Q: The target is the plasmid maintenance system killer from Bdellovibrionales: MIKDFSNKLASDLYHKGSCKGLPRQYWLRAIHLLEVMDAVESFEELKRQGFPPSVRLHPLAGKRKGEWAIDIHKISGWRITFRFEQSEFVDVKVEDYH

The starting nanobody, numbered sequentially, is: QVQLVETGGGLVQPGGSLKLSCAASGSGFTSYTYGWYRQAPGKQRELVATMYRSGFTNSEDSVKGRFTISRDNAKNTVYLQMNSLKPEDTAVYYCNAKELLRSGNKYWGQGTQVTVSS

A: All structures and binding effects discussed here are computed, not measured.

Q: How does T33S+Y52I alter the way the binder recognises the target?

A: Predicted recognition worsens, so the starting design remains the template. Y52 in CDR2 rests against the target's helical residues H32, E35 and V36, while T33 in CDR1 only grazes E35. The variant has no reliable pose. Isoleucine may cover the helix less well than a ring, though this trial cannot separate the swaps.

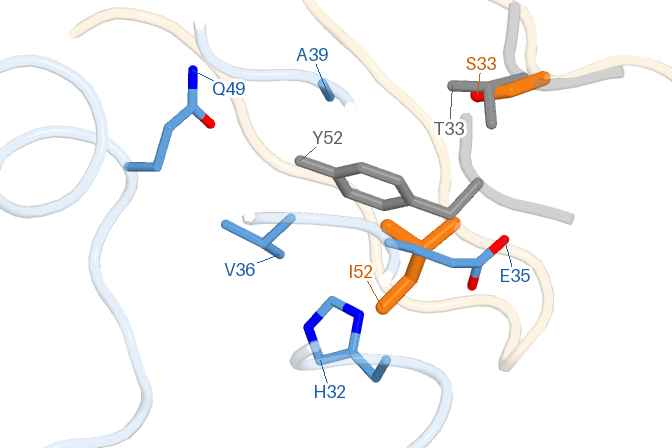
T33S+Y52I is overlaid on the template's pose, with old side chains gray, new ones orange and target residues, including H32, E35 and V36, blue. In every panel, a dashed line is a polar contact in that particular model; the text counts only contacts that most of the models share.

Q: Does Y52R leave the binder's affinity intact?

A: No, predicted affinity drops. Arginine might seem a good partner for target E35, but no dependable binding arrangement emerges. A flexible, charged chain is probably a poor substitute for tyrosine's flat surface against target H32 and V36.

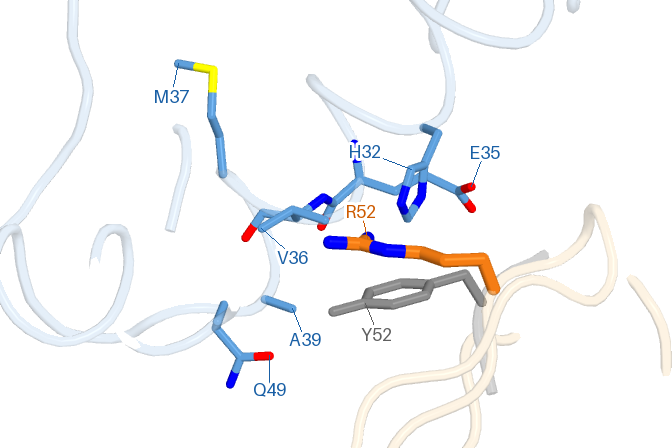
Y52R is overlaid on the template's pose beside target H32, E35 and V36.

Q: Is it true that N58Q would leave binding unaffected?

A: No, binding is expected to drop. N58 in CDR2 has no consistent contact with the target, yet lengthening its side chain by one carbon leaves the binder's placement uncertain. The contacts do not explain this result.

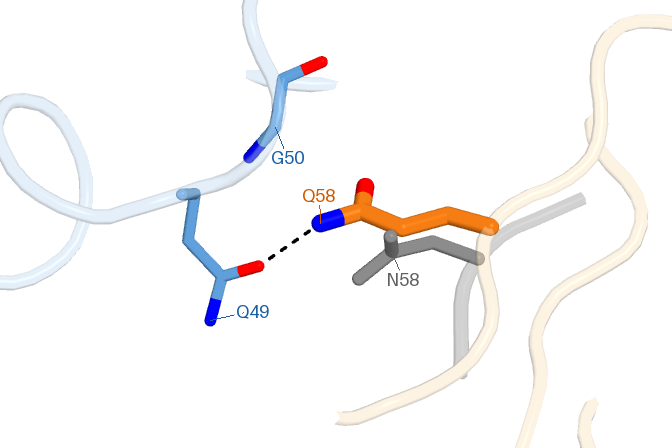
N58Q is shown with target Q49 and G50.

Q: What does F56L+L100R+R102E do to recognition?

A: It worsens in the prediction, with no clear pose. In the template, F56 of CDR2 lies against target L28 and H32, and L100 of CDR3 against target Y14 and H15. R102, also in CDR3, forms a salt bridge with target E88. Glutamate there could repel E88, but losing either of the other side chains could matter as much.

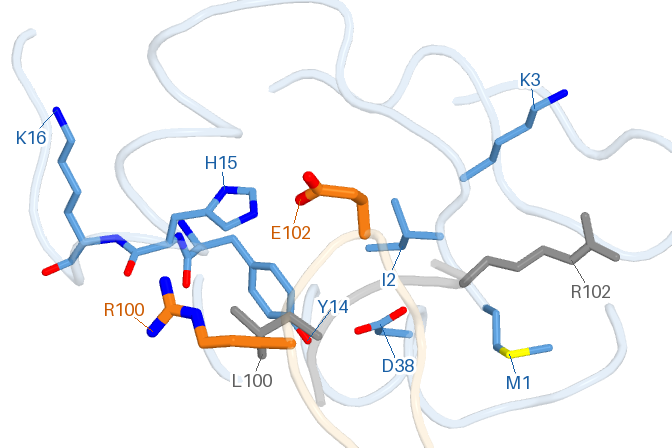
L100R+R102E is overlaid on the template's pose near target M1, I2, Y14 and H15.

Q: Does affinity stay intact with T33K+Y52T+L101Q?

A: No, computed affinity drops, and the new contacts are uncertain. L101 in CDR3 nestles among target I2, F5 and Y14, with its backbone hydrogen-bonded to target D38. Polar glutamine plausibly suits that hydrophobic patch less well. However, the binder also loses its Y52 ring and gains a charge at 33, so no single swap takes the blame.

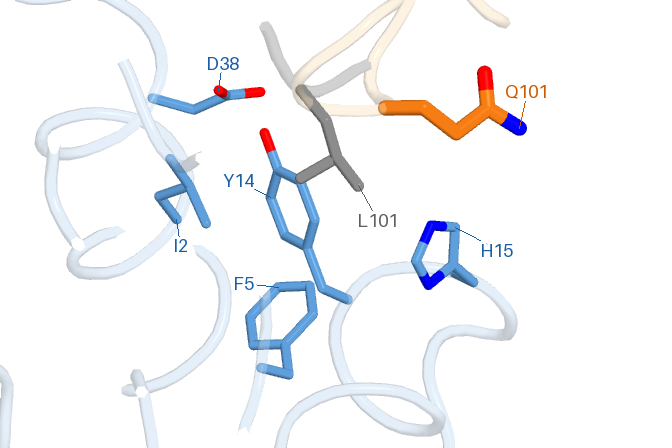
L101Q is overlaid on the template's pose among target I2, F5, Y14 and D38.

Q: Would S54A leave binding unaffected?

A: No, modelled binding weakens. S54 in CDR2 hydrogen-bonds to target E35 through both its backbone and its hydroxyl, whereas the alanine variant cannot be placed with confidence. A likely reading is that alanine gives up the hydroxyl's bond while being too small to offer useful packing in return.

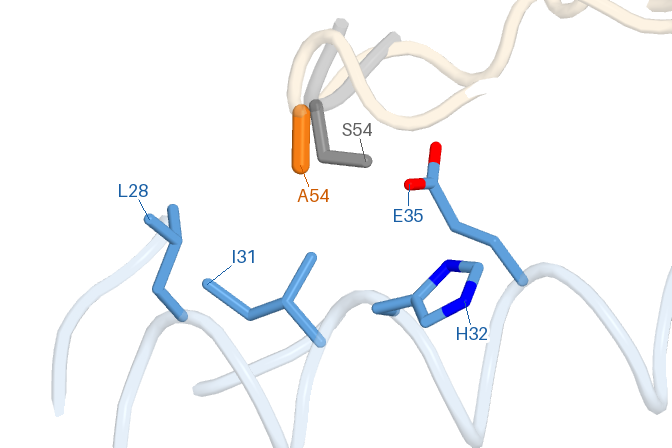
S54A is shown with target L28, I31, H32 and E35.

Q: How does F56S alter recognition?

A: Recognition is predicted to worsen, and no convincing pose remains. Small, polar serine probably cannot cover target L28 and H32 as phenylalanine does. Because this swap comes alone, it points to a real role for the side chain at 56.

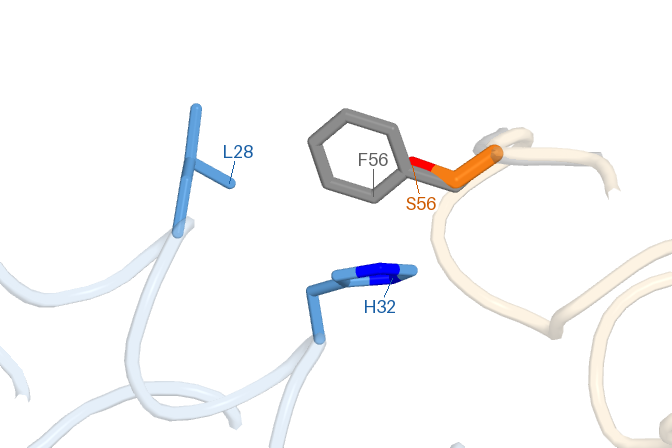
F56S is shown beside target L28 and H32.

Q: Does F56E+R102K preserve affinity?

A: No, predicted affinity falls, with the binding geometry unresolved. Glutamate puts a charge where the binder's ring meets hydrophobic target L28. Lysine keeps the positive charge at 102, but may not reproduce arginine's contacts with target M1 and E88. Given F56S, losing the ring could be enough to explain the result.

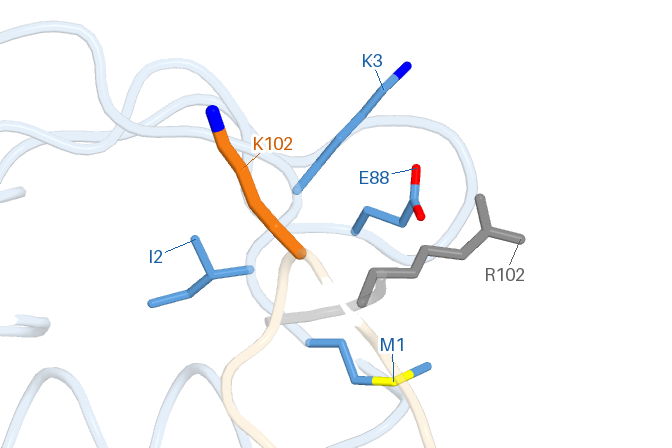
R102K is overlaid on the template's pose near target M1, I2 and E88.

Q: Is it true that T33S+Y52H would make no difference to binding?

A: No, binding is expected to drop, and the variant's pose is unreliable. Histidine keeps a ring at 52, but a smaller, more polar one that may not span target H32, E35 and V36. T33S also removes a methyl group near E35, and its share is unknown.

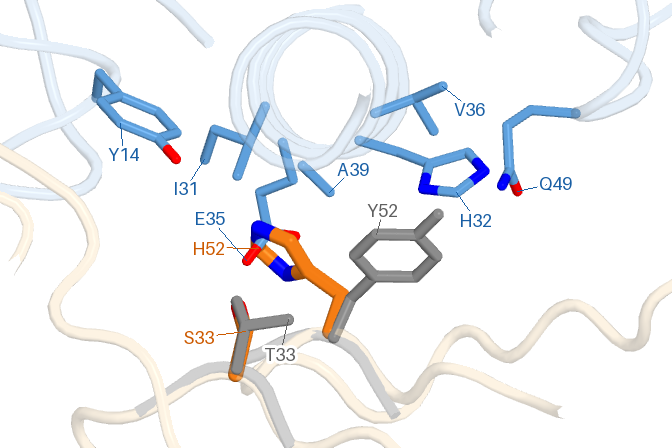
T33S+Y52H is overlaid on the template's pose beside target H32, E35 and V36.

Q: How does recognition change with Y52R+F56I+L100H?

A: Computed recognition worsens, so the template is still the starting design. Both binder rings that touch target H32 are removed, along with the leucine against target Y14 and H15, and no trustworthy contacts replace them. Y52R is unfavorable alone, so this says little about the other swaps.

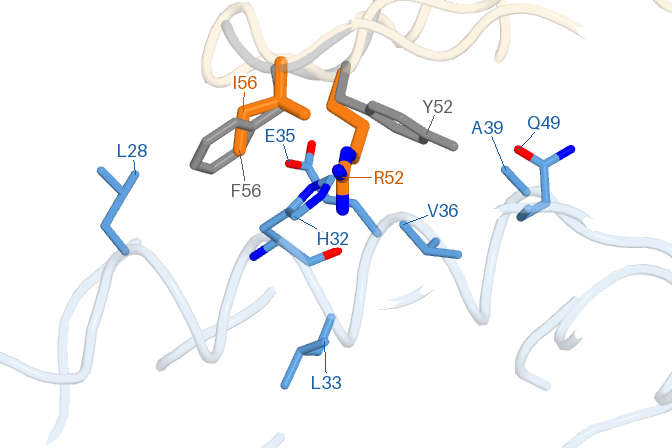
Y52R+F56I is overlaid on the template's pose near target L28, H32, E35 and V36.

Q: Does S54F+F56Y+K106W leave affinity as it is?

A: No, predicted affinity actually increases, and this becomes the template. F54 trades serine's hydrogen bonds to target E35 for packing against target L28 and I31, while Y56 keeps a ring on target H32. In CDR3, W106 reaches target M1, where K106 has no steady partner, and the binder's unchanged K98 now touches M1 too. Added hydrophobic contact may outweigh the lost bonds, something alanine at 54 could hardly supply, but no swap can be credited alone.

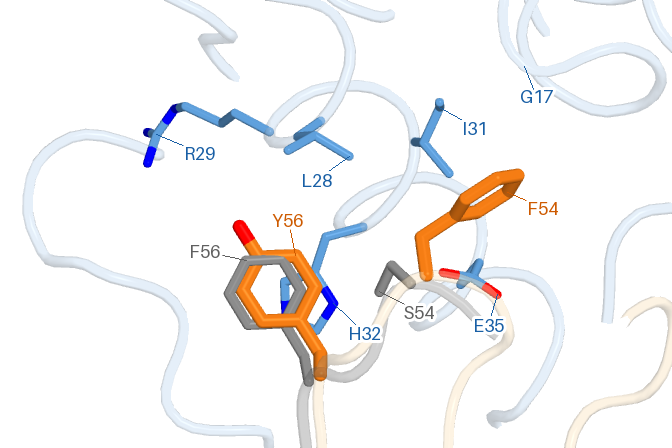
S54F+F56Y is shown with target L28, I31, H32 and E35.

Q: Would binding be unaffected by Y52L+F54W+L100F?

A: No, it is predicted to drop sharply, leaving no credible pose. Leucine removes the ring that in this template meets target H32, E35 and A39. The other swaps add bulk where F54 fits against target L28 and I31, and L100 against target Y14 and H15. Lost packing, crowding or both could be responsible.

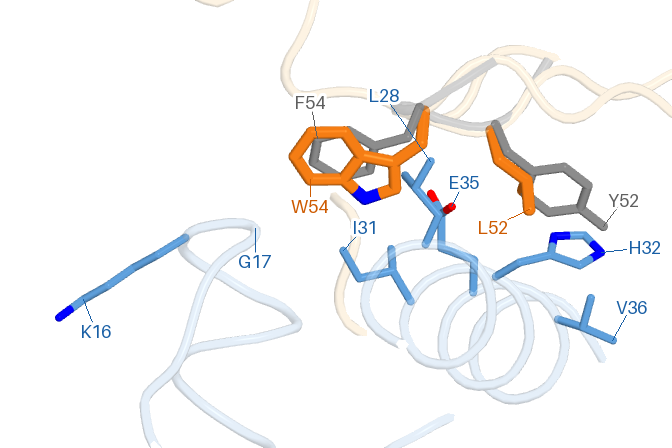
Y52L+F54W is overlaid on the template's pose near target L28, I31, H32 and E35.

Q: How does K98R+L101I affect recognition?

A: Modelled recognition becomes far worse, and the binder has no well-defined placement. K98 touches target M1 and forms a salt bridge with target D38, while L101 fits against target I2, F5 and Y14. The swaps preserve charge and hydrophobicity, which suggests that shape matters: arginine's broader tip or isoleucine's branch near the backbone may fit poorly.

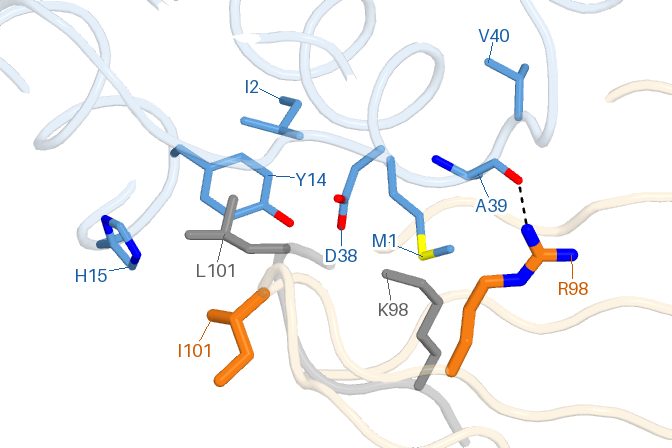
K98R+L101I is shown with target M1, I2, Y14 and D38.

Q: Does R102S leave affinity intact?

A: Computed affinity actually increases, and S102 joins the template. Arginine's contact with target M1 and salt bridge to target E88 are lost, but serine hydrogen-bonds to E88, still touches it, and keeps the backbone-to-backbone bond with target I2. A positive charge is apparently unnecessary here. A short polar side chain may hold this spot with less flexibility to give up.

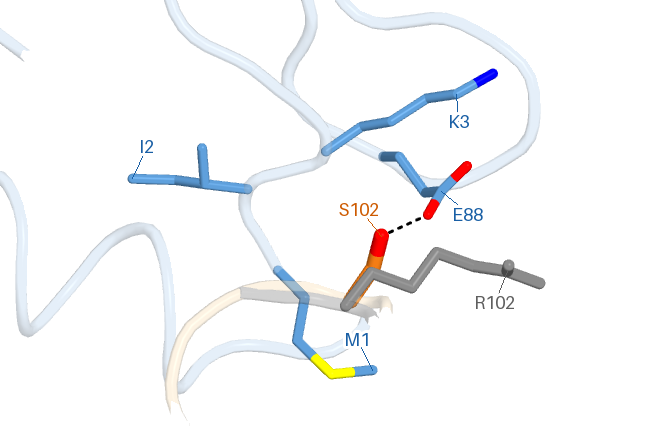
R102S is shown with target M1, I2, K3 and E88.

Q: Is it true that F54H+S102M would leave binding unaffected?

A: No, predicted binding drops steeply, and no pose can be trusted. Histidine brings a more polar ring to where F54 meets hydrophobic target I31. Methionine is longer than serine and lacks the hydroxyl that bonds to target E88. Either mismatch could account for the loss, and neither swap is kept.

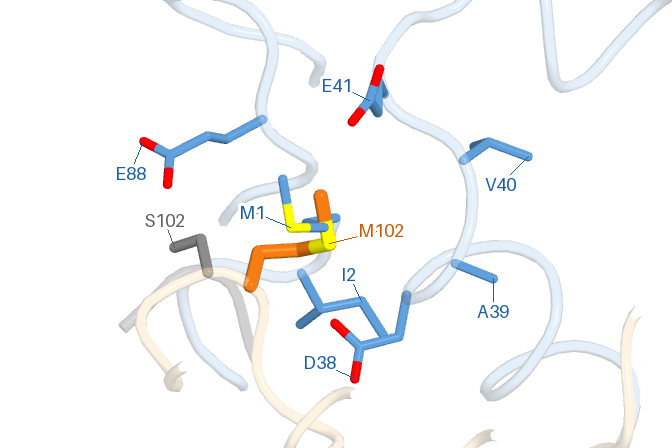
S102M is overlaid on the template's pose near target M1, I2 and E88.

Q: How does L100Q+W106R alter recognition?

A: Predicted recognition improves, and both swaps enter the template. Q100 keeps leucine's contact with target Y14 and replaces packing against target H15 with a hydrogen bond. R106 exchanges tryptophan's contact with target M1 for a salt bridge to target E41. Elsewhere, binder F54 gains contact with target G17 and a backbone bond to target E35, and binder K98 adds packing against target D38. Better polar pairing is a plausible reason, though neither swap is tested alone.

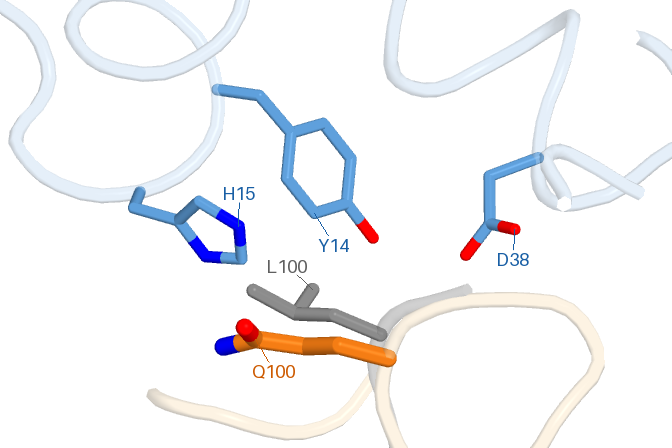
L100Q is shown with target Y14, H15 and D38.

Q: Which design is best overall?

A: The one carrying S54F+F56Y+L100Q+R102S+K106R relative to the start. It has a confidently modelled interface and is predicted to bind far better: QVQLVETGGGLVQPGGSLKLSCAASGSGFTSYTYGWYRQAPGKQRELVATMYRFGYTNSEDSVKGRFTISRDNAKNTVYLQMNSLKPEDTAVYYCNAKEQLSSGNRYWGQGTQVTVSS

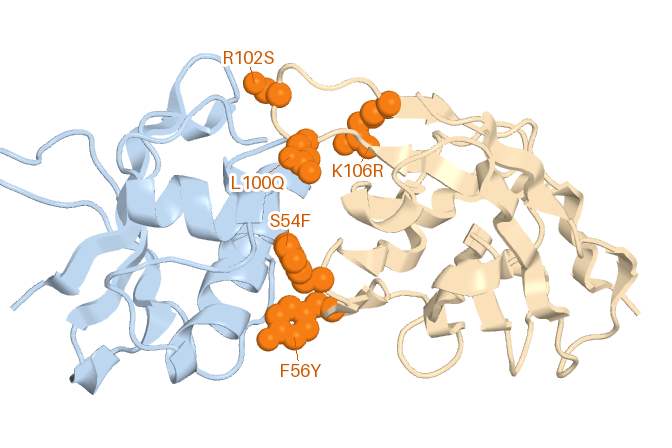
The final complex shows the target in pale blue and the binder in pale orange, with side chains that differ from the start as orange spheres.

Q: What does this target want from a binder?

A: The predictions favor aromatic CDR2 side chains along the target helix: Y52 on H32, E35 and V36, F54 on I31 and nearby G17, and Y56 on L28 and H32, with a hydrogen bond to L28's backbone. Binder R53, never varied, adds a salt bridge to target E35 and a hydrogen bond to the backbone of target Y14.

In CDR3, they favor leucine at 101 against target I2, F5 and Y14, surrounded by polar partners. Binder K98 and R106 pair with target D38 and E41, Q100 bonds to target H15, and the small S102 bonds to target E88 and the backbone of target I2.

They disfavor arginine at 52, alanine at 54, serine at 56 and glutamine at 58, each tested alone. Combined swaps also caution, less conclusively, against other replacements of Y52, tryptophan or histidine at 54, and even conservative changes to K98 and L101.